Designing a Minibinder Against the Transcriptional Regulator MraZ

A protein surface that mixes hydrocarbon with charge poses a problem for a binder, which must cover the nonpolar groups while leaving the polar ones access to water or to a bonding partner. The chosen site on MraZ, a transcriptional regulator from Chloroflexota, is such a surface, and the binder is a 71-residue helical protein. The structures and binding changes described here are predictions of a computational model, not observations.

Target sequence: MFFGQYEHNIDAKGRLTIPVSFREQAPDGIYLTEGFDSNLIAYPKQHFEQIANNISELSITDPETRALRRLIFSNAAMLTYDTAGRILIPAFLRATGQINDTCMIIGVGDSFEIWSADLWSLEAKSHNDPQKNSNRWAAINISARGN

Starting binder sequence: SKLPEAFKELKESGLTKVAIAAIIQIQRRGEKFTLETLRQAMIDVLREVEANNRSERKREAAKRLIELLEQ

Predicted complex (target, then binder):
């Protein structure tokens, strides 16, 4: 399980320190891909292998299967830690996550997320803005109670 | 099949994780993994993106993807 929030800087080459407690939960490395929030999401290698096993059950001669394989595998990276506990994030994933300097590393249970610090700051402000957070839900609830 | 077109649109819209989430959802449901169960699970995940994602661009892309996958 991945818990907590950590701040680290990415260096000019794209190396980012992963917290020791996260490396202990994913000791063989991570599968890194785009997240839902202009961020990145990291799964432990062993978790991704379960996903890959499902895909391997499909016939490679099927063009739809090949398109799925390209979607899942070509848009991600399998990364291992260097001796200093850093991963090297490829440039295409740094672009996807808008990562250029300070990063937030966020535990989200079975996986963890990597955010630019600027985007994480906007996420924190969104949680503290009741109007923005509640536009879809609170307006519906108020209307449902009203006469 | 519209799956190859949907996969291309997922990548172009920054929604490739939808396919991973759909695979995980099939596993949790105990369903057999096939391209048809993947299509249905992707529609389910895309409905959550359409409803809840903070990016209007991604919400609109999810709507287009649902329409494409339901053809």
């Amino acid at each position: 399980m991945f818990f907590g929030q950590y701040e680290h800087n990415i260096d000019a080459k794209g190396r980012l320190t992963i917290p020791v407690s996260f490396r202990e939960q994913a000791p063989d490395g991570i599968y890194l891909t785009e997240g839902f929030d202009s961020n990145l999401i990291a799964y432990p290698k062993q978790h991704f292998e379960q996903i890959a096993n499902n895909i391997s059950e499909l016939s490679i001669t099927d063009p739809e299967t090949r398109a799925l394989r390209r979607l899942i595998f070509s848009n991600a990276a399998m990364l291992t830690y260097d001796t200093a506990g850093r991963i090297l994030i490829p440039a295409f994933l740094r672009a996807t996550g808008q990562i250029n300097d300070t990063c937030m590393i966020i535990g989200v249970g079975d996986s963890f997320e990597i955010w630019s610090a600027d985007l994480w700051s906007l996420e924190a402000k969104s949680h503290n803005d009741p109007q923005k957070n509640s536009n879809r839900w609170a307006a519906i609830n108020i209307s449902a109670r009203g006469n | 099949s519209k799956l190859p077109e949907a996969f291309k649109e997922l990548k172009e819209s920054g929604l490739t994780k939808v396919a991973i989430a759909a695979i995980i959802q099939i596993q949790r449901r105990g369903e057999k993994f096939t391209l048809e169960t993947l299509r249905q699970a992707m529609i389910d995940v895309l409905r959550e993106v359409e409803a809840n994602n903070r990016s209007e661009r991604k919400r609109e892309a999810a709507k287009r993807l649902i329409e494409l996958l339901e053809q």

In the starting complex, the binder's first helix lies along target residues Glu64 to Asn75, while its second runs from target Glu34 and Phe36 across Tyr43 to Ile51 and Ile55. Each variant is made from, and compared with, the best design so far, called the incumbent. Substitutions always refer to the binder.

The first variant, Q40D+E50L+A51P, alters third-helix residues that have no lasting contact with the target. Predicted affinity following these substitutions turns out lower. The new residues make no lasting contact either, so the interface offers no explanation. Proline lacks the amide hydrogen that a helix uses for bonding and may disturb the fold, but its effect is not isolated.

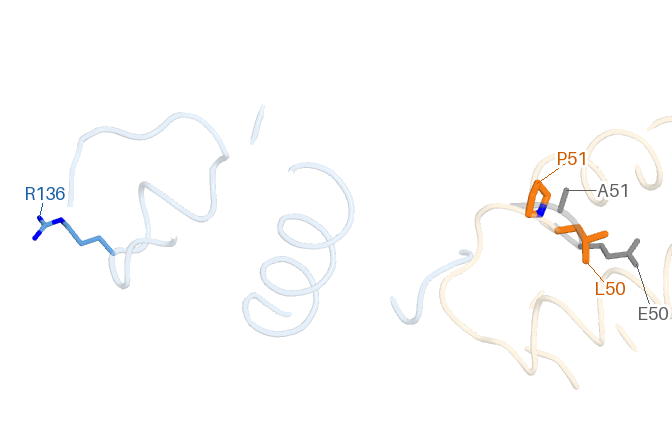
A51P and E50L near target Arg136, with old side chains in gray, new ones in orange and target residues in blue. In every panel, a dashed line is a polar contact in that particular model; the text follows the consensus of the predictions, so the two can differ.

In F7Y+A21F+A51D, Phe7 of the first helix starts out against target Ala67, Leu68 and Leu71, Ala21 grazes target Phe36, and Ala51 has no steady partner. Under these substitutions, predicted binding is much worse. Tyr7 keeps the same neighbors, Phe21 rests against target Phe36, and Asp51 remains unengaged. A hydroxyl may sit poorly in the nonpolar patch around position 7, although any of the three changes could be responsible.

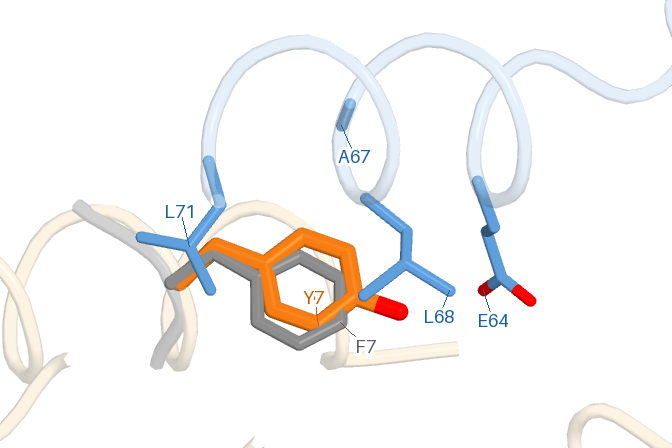
F7Y with target Glu64, Ala67, Leu68 and Leu71.

L3I+Q27L+V45L replaces Leu3, which touches target Glu64, Gln27, which touches target Asn54, and Val45, which skims target Phe36. Following these changes, the target is expected to be bound far more weakly than by the incumbent. Ile3 stays with Glu64, Leu27 turns to target Ile51, and Leu45 just reaches target Ile142. Binder Ile23 loses target Ile55, and binder Val49 and Asn53 lose Phe36, suggesting a disturbance well beyond the substituted sites.

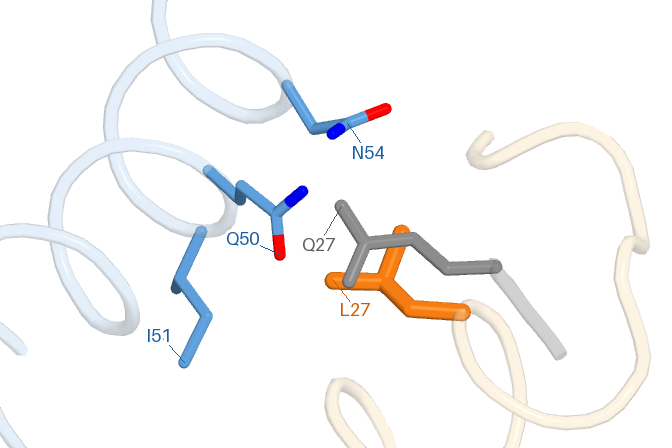
Q27L with target Gln50, Ile51 and Asn54.

F33R changes a binder loop residue whose ring lies against target Asn54, Ile55 and Leu58. Computed affinity following F33R turns out lower. The arginine forms a hydrogen bond to Asn54 and a salt bridge with target Glu57, but leaves Ile55 and Leu58. Exposed polar bonds compete with water, and these probably cannot repay the lost hydrophobic contact.

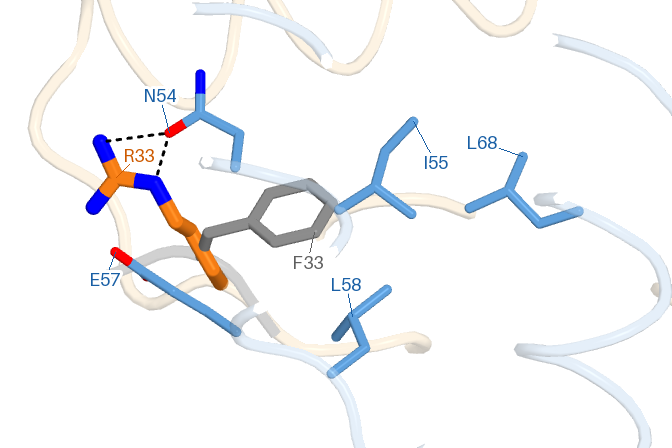
F33R with target Asn54, Ile55, Glu57, Leu58 and Leu68.

G14Q adds a side chain in the loop before the binder's second helix, where glycine lightly touches target Glu34 and Gly35. Under G14Q, modelled binding is worse. The glutamine only brushes Glu34. Binder Lys17 trades target Ile41 for a salt bridge with Glu34 and a bond to the Gly35 backbone, while binder Arg54 loses target Asp37. The turn may need backbone angles that glycine adopts most easily.

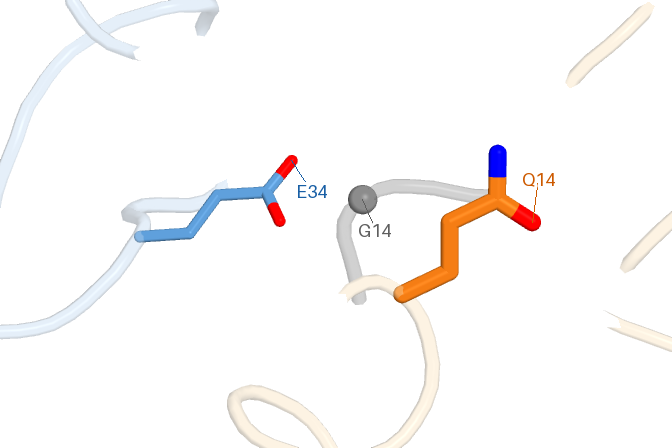
G14Q beside target Glu34.

K11R+V49A+K58Q involves Lys11, which is hydrogen-bonded to target Asn75, Val49, which rests on target Phe36, and Lys58, which grazes target Gly35, Phe36 and Ser38. Following these substitutions, the target is predicted to be held less well than by the incumbent. Arg11 makes only glancing contact with target Leu71 and Asn75, and Ala49 and Gln58 have no steady partner. Binder bonds to the Phe36 backbone and to target Asp37 also disappear, so the cost may be shared.

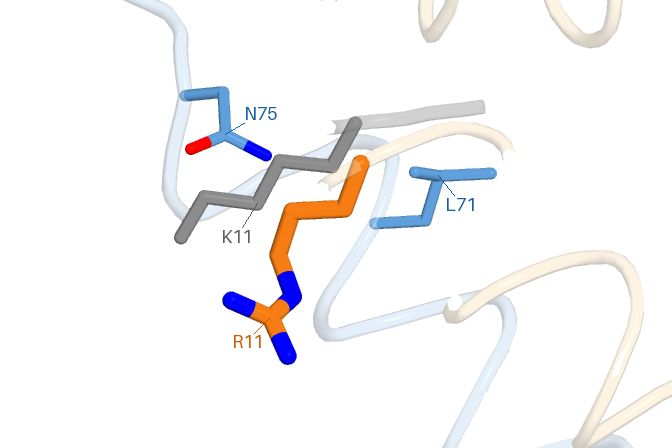
K11R with target Leu71 and Asn75.

L35F puts a ring in the binder's third helix, where leucine touches target Leu58 and Glu64. Predicted affinity following L35F turns out essentially unchanged, and the incumbent stays. Phenylalanine keeps both partners and adds target Thr65. The position appears to have room for a larger nonpolar group without rewarding it.

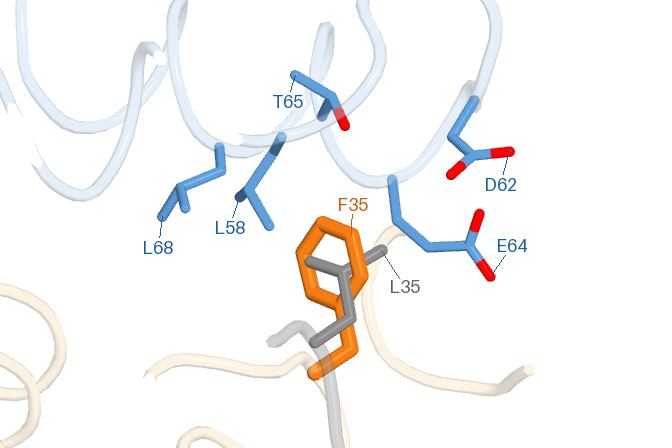
L35F with target Leu58, Asp62, Glu64, Thr65 and Leu68.

F33Y adds a hydroxyl to the ring that covers target Asn54, Ile55 and Leu58. Under F33Y, computed binding is worse. Tyrosine forms a hydrogen bond to Asn54 but gives up Ile55 and Leu58, as arginine does. Both results suggest that covering this aliphatic pair matters more than bonding to the amide beside it.

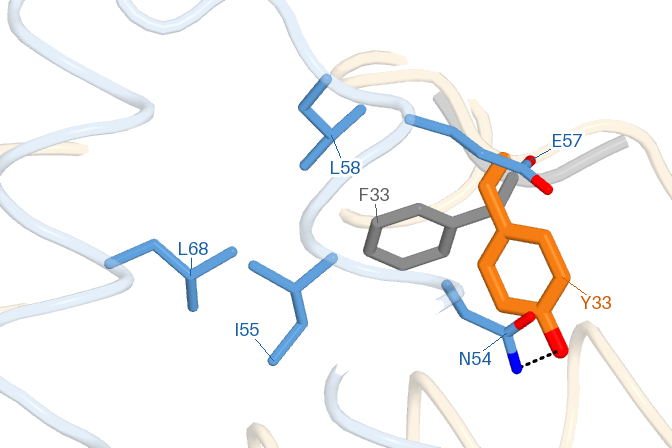
F33Y with target Asn54, Ile55, Glu57, Leu58 and Leu68.

P4V replaces a proline near the start of the binder's first helix, in contact with target Glu64. Following P4V, the target is expected to be bound about as well as by the incumbent, which is retained. Valine keeps Glu64 and also reaches target Ala67. At this edge of the interface, either small nonpolar residue seems adequate.

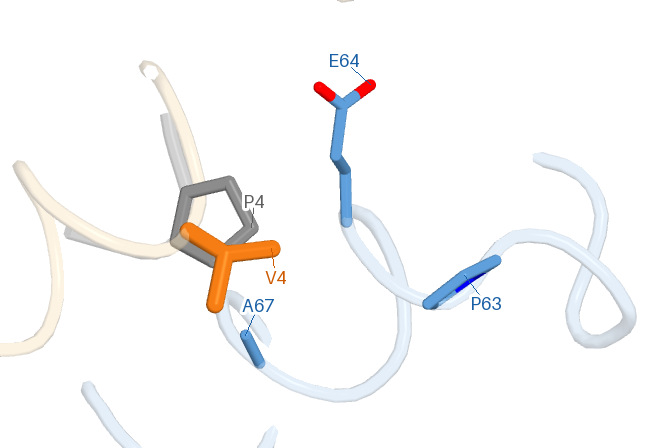
P4V with target Pro63, Glu64 and Ala67.

K11D shortens the side chain that bonds to target Asn75 and reverses its charge. Modelled affinity following K11D turns out lower. Aspartate leaves Asn75 and lies against target Leu71, an unfavorable neighbor for a carboxylate. Binder contacts with target Tyr31, Asp37 and Ile41 are lost too. Since Arg11 also fails to settle against Asn75, lysine may simply fit this spot better.

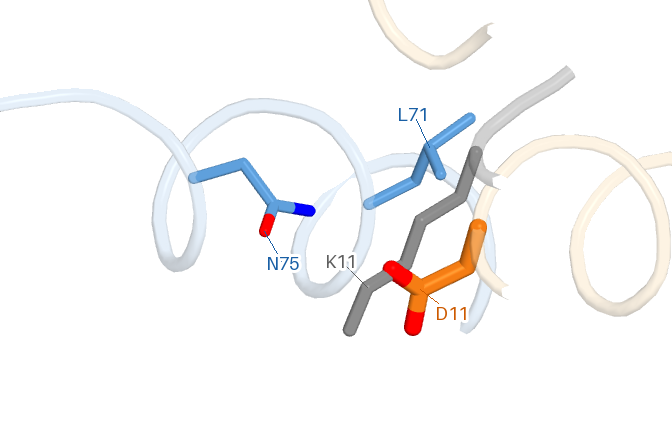
K11D with target Leu71 and Asn75.

F33L exchanges the ring against target Asn54, Ile55 and Leu58 for a branched aliphatic group. Under F33L, predicted binding is better, and this variant becomes the incumbent. Leucine keeps all the ring's partners, unlike arginine or tyrosine, and may fit them more comfortably, although the contacts alone do not explain the gain. Binder Ala19 now meets target Ile72, but it also does so in the other position 33 variants. Binder Lys11 loses its hydrogen bond to target Asn75, so that bond appears dispensable.

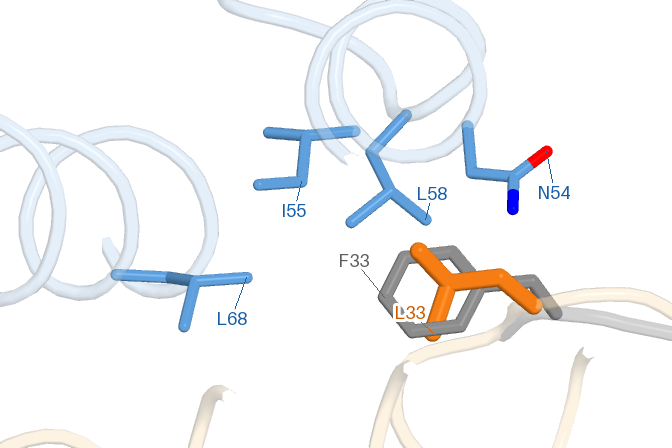
F33L with target Asn54, Ile55, Leu58 and Leu68.

T16V removes the hydroxyl from a second-helix residue that bonds to target Glu34 and touches target Leu71. Following T16V, the target is predicted to be bound about as well as by the incumbent, so Thr16 stays. Valine, similar in shape, bonds to Glu34 through the backbone and touches Glu34, Leu71 and Asn75. These contacts may make up for the missing hydroxyl.

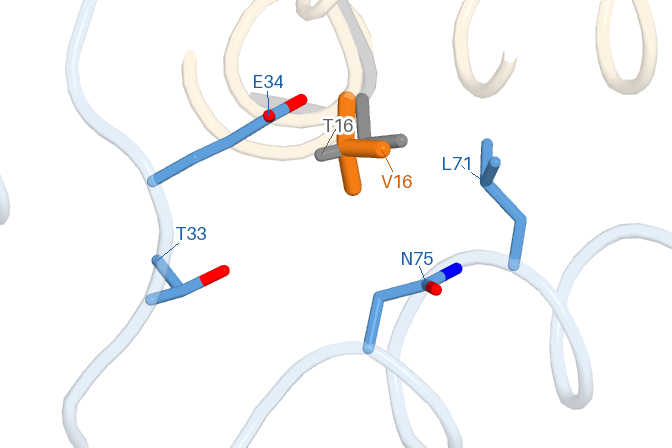
T16V with target Thr33, Glu34, Leu71 and Asn75.

S1M+I23A+I24A replaces Ser1, which is hydrogen-bonded to target Glu64, and two second-helix isoleucines. Ile23 lies against target Ile51 and Ile55, and Ile24 against target Tyr43 and Ile51. Computed affinity following these substitutions turns out far lower. Met1 only skims Glu64, Ala23 scarcely reaches Ile51, and Ala24 keeps Ile51 but loses Tyr43. Binder Leu33 also parts from Ile55. Hollowing out the hydrophobic center is the likely cause, though the substitutions are not tested separately.

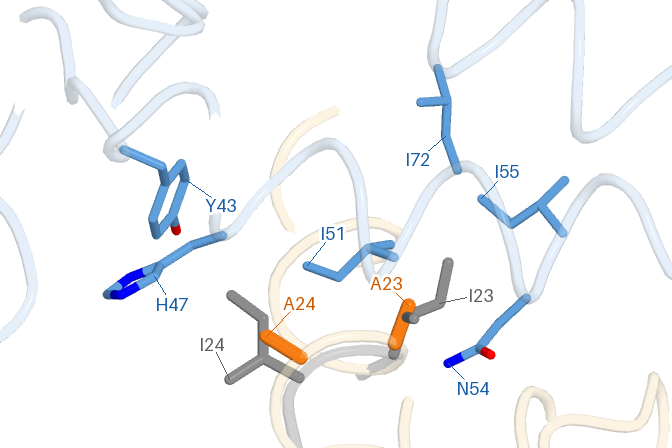
I23A and I24A with target Tyr43, His47, Ile51, Asn54, Ile55 and Ile72.

In I20E+V49I+K58E, Ile20 begins among target Tyr31, Tyr43 and Ile72, Val49 touches target Phe36, and Lys58 bonds to the Phe36 backbone. Under these substitutions, modelled binding is much worse. Glu20 abandons the isoleucine's partners for target Ile51, Ile49 keeps Phe36, and Glu58 loses the backbone bond. Placing a charge in a nonpolar pocket is costly and probably contributes, as may the loss of a hydrogen-bond donor at position 58.

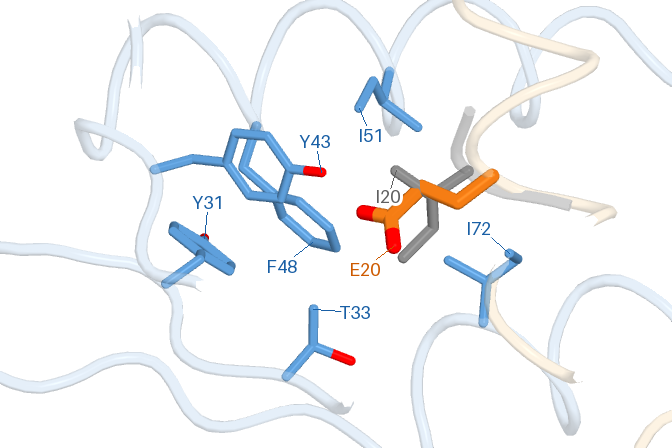
I20E with target Tyr31, Thr33, Tyr43, Phe48, Ile51 and Ile72.

F7L+A19P+I24K changes Phe7, against target Ala67, Leu68 and Leu71, Ala19, against target Ile72, and Ile24, against target Tyr43 and Ile51. Following these changes, the target is expected to be bound less well than by the incumbent. Yet the old partners all remain, Pro19 adds Leu68 and Leu71, and Lys24 forms a salt bridge with target Asp110. The contacts therefore do not account for the decline. A proline within the helix, a charge beside nonpolar groups or a smaller residue at position 7 could each contribute.

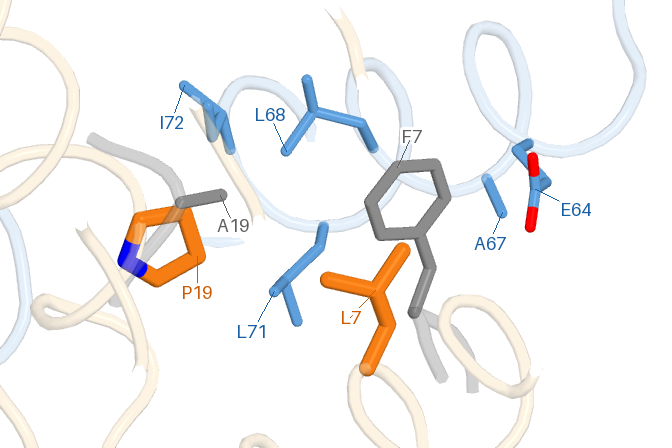
F7L and A19P with target Glu64, Ala67, Leu68, Leu71 and Ile72.

A21E+R28E+R54K alters Ala21, which grazes target Phe36, and two arginines that form salt bridges, Arg28 with target Asp110 and Arg54 with target Glu123. Predicted affinity following these substitutions turns out higher, and all three are carried into a new incumbent. Lys54 preserves the bridge to Glu123, while neither new glutamate has a steady target partner. The contacts do not explain the gain, and no single substitution can be credited, but the bridge to Asp110 is apparently not required.

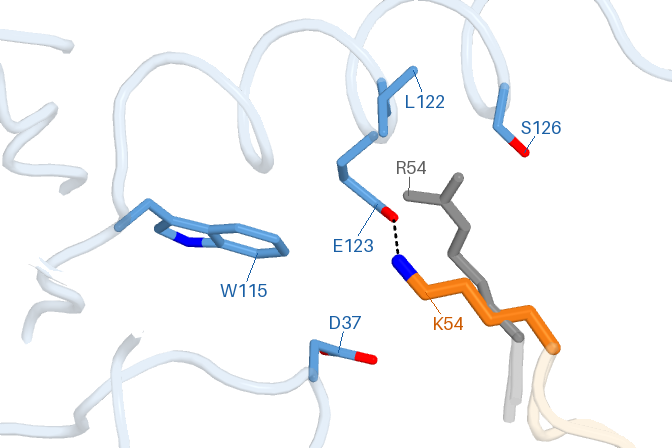
R54K with target Asp37, Trp115, Leu122, Glu123 and Ser126.

F7W enlarges the ring that lies against target Ala67, Leu68 and Leu71. Under F7W, computed binding is much worse. Tryptophan keeps those partners and donates a hydrogen bond to the backbone of target Glu64, but binder Leu35 loses its contact with Glu64. The indole may be too bulky to let the helices seat properly. Alongside the variants containing Tyr7 and Leu7, this suggests that phenylalanine suits the patch closely.

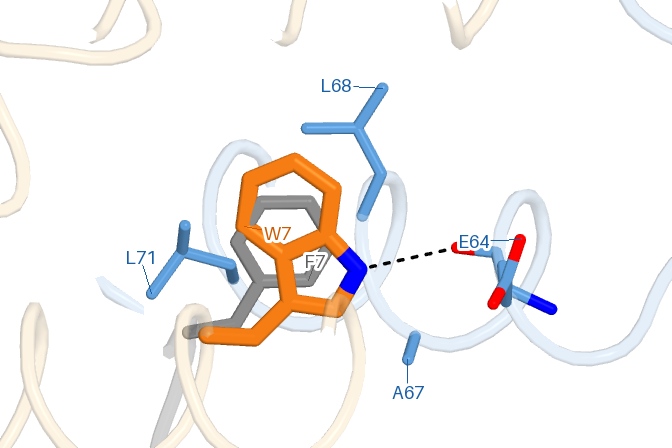
F7W with target Glu64, Ala67, Leu68 and Leu71.

The best design overall is thus A21E+R28E+F33L+R54K. It is predicted to bind better than the starting design, and its interface is modelled with confidence.

Final binder sequence: SKLPEAFKELKESGLTKVAIEAIIQIQERGEKLTLETLRQAMIDVLREVEANNKSERKREAAKRLIELLEQ

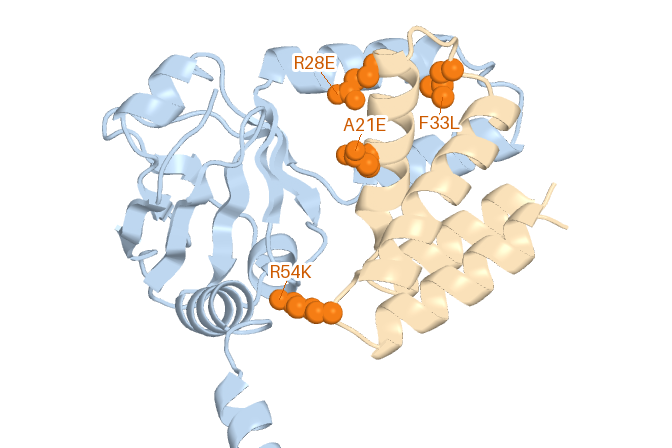
The whole final complex, with the target in pale blue, the binder in pale orange and the side chains that differ from the start as orange spheres.

The predictions favor a well-fitted hydrophobic center. Binder position 7 does best with phenylalanine against target Ala67, Leu68 and Leu71, and position 33 with leucine against target Ile55 and Leu58. Isoleucines at binder positions 20, 23 and 24 cover target Tyr43, Ile51, Ile55 and Ile72, although the evidence for them comes from combined substitutions. Around this center, the favored design keeps binder Gly14 in its turn, Lys11 beside target Asn75, Lys58 at the target Phe36 backbone and Lys54 opposite target Glu123. Binder positions 4, 16 and 35 tolerate the nonpolar alternatives tried.

The predictions disfavor tryptophan at binder position 7, polar groups at position 33 and aspartate at position 11. Less certainly, they argue against shrinking or charging the central isoleucines and against introducing proline into a helix. On this target, a new hydrogen bond or salt bridge is not expected to compensate for poorer nonpolar packing.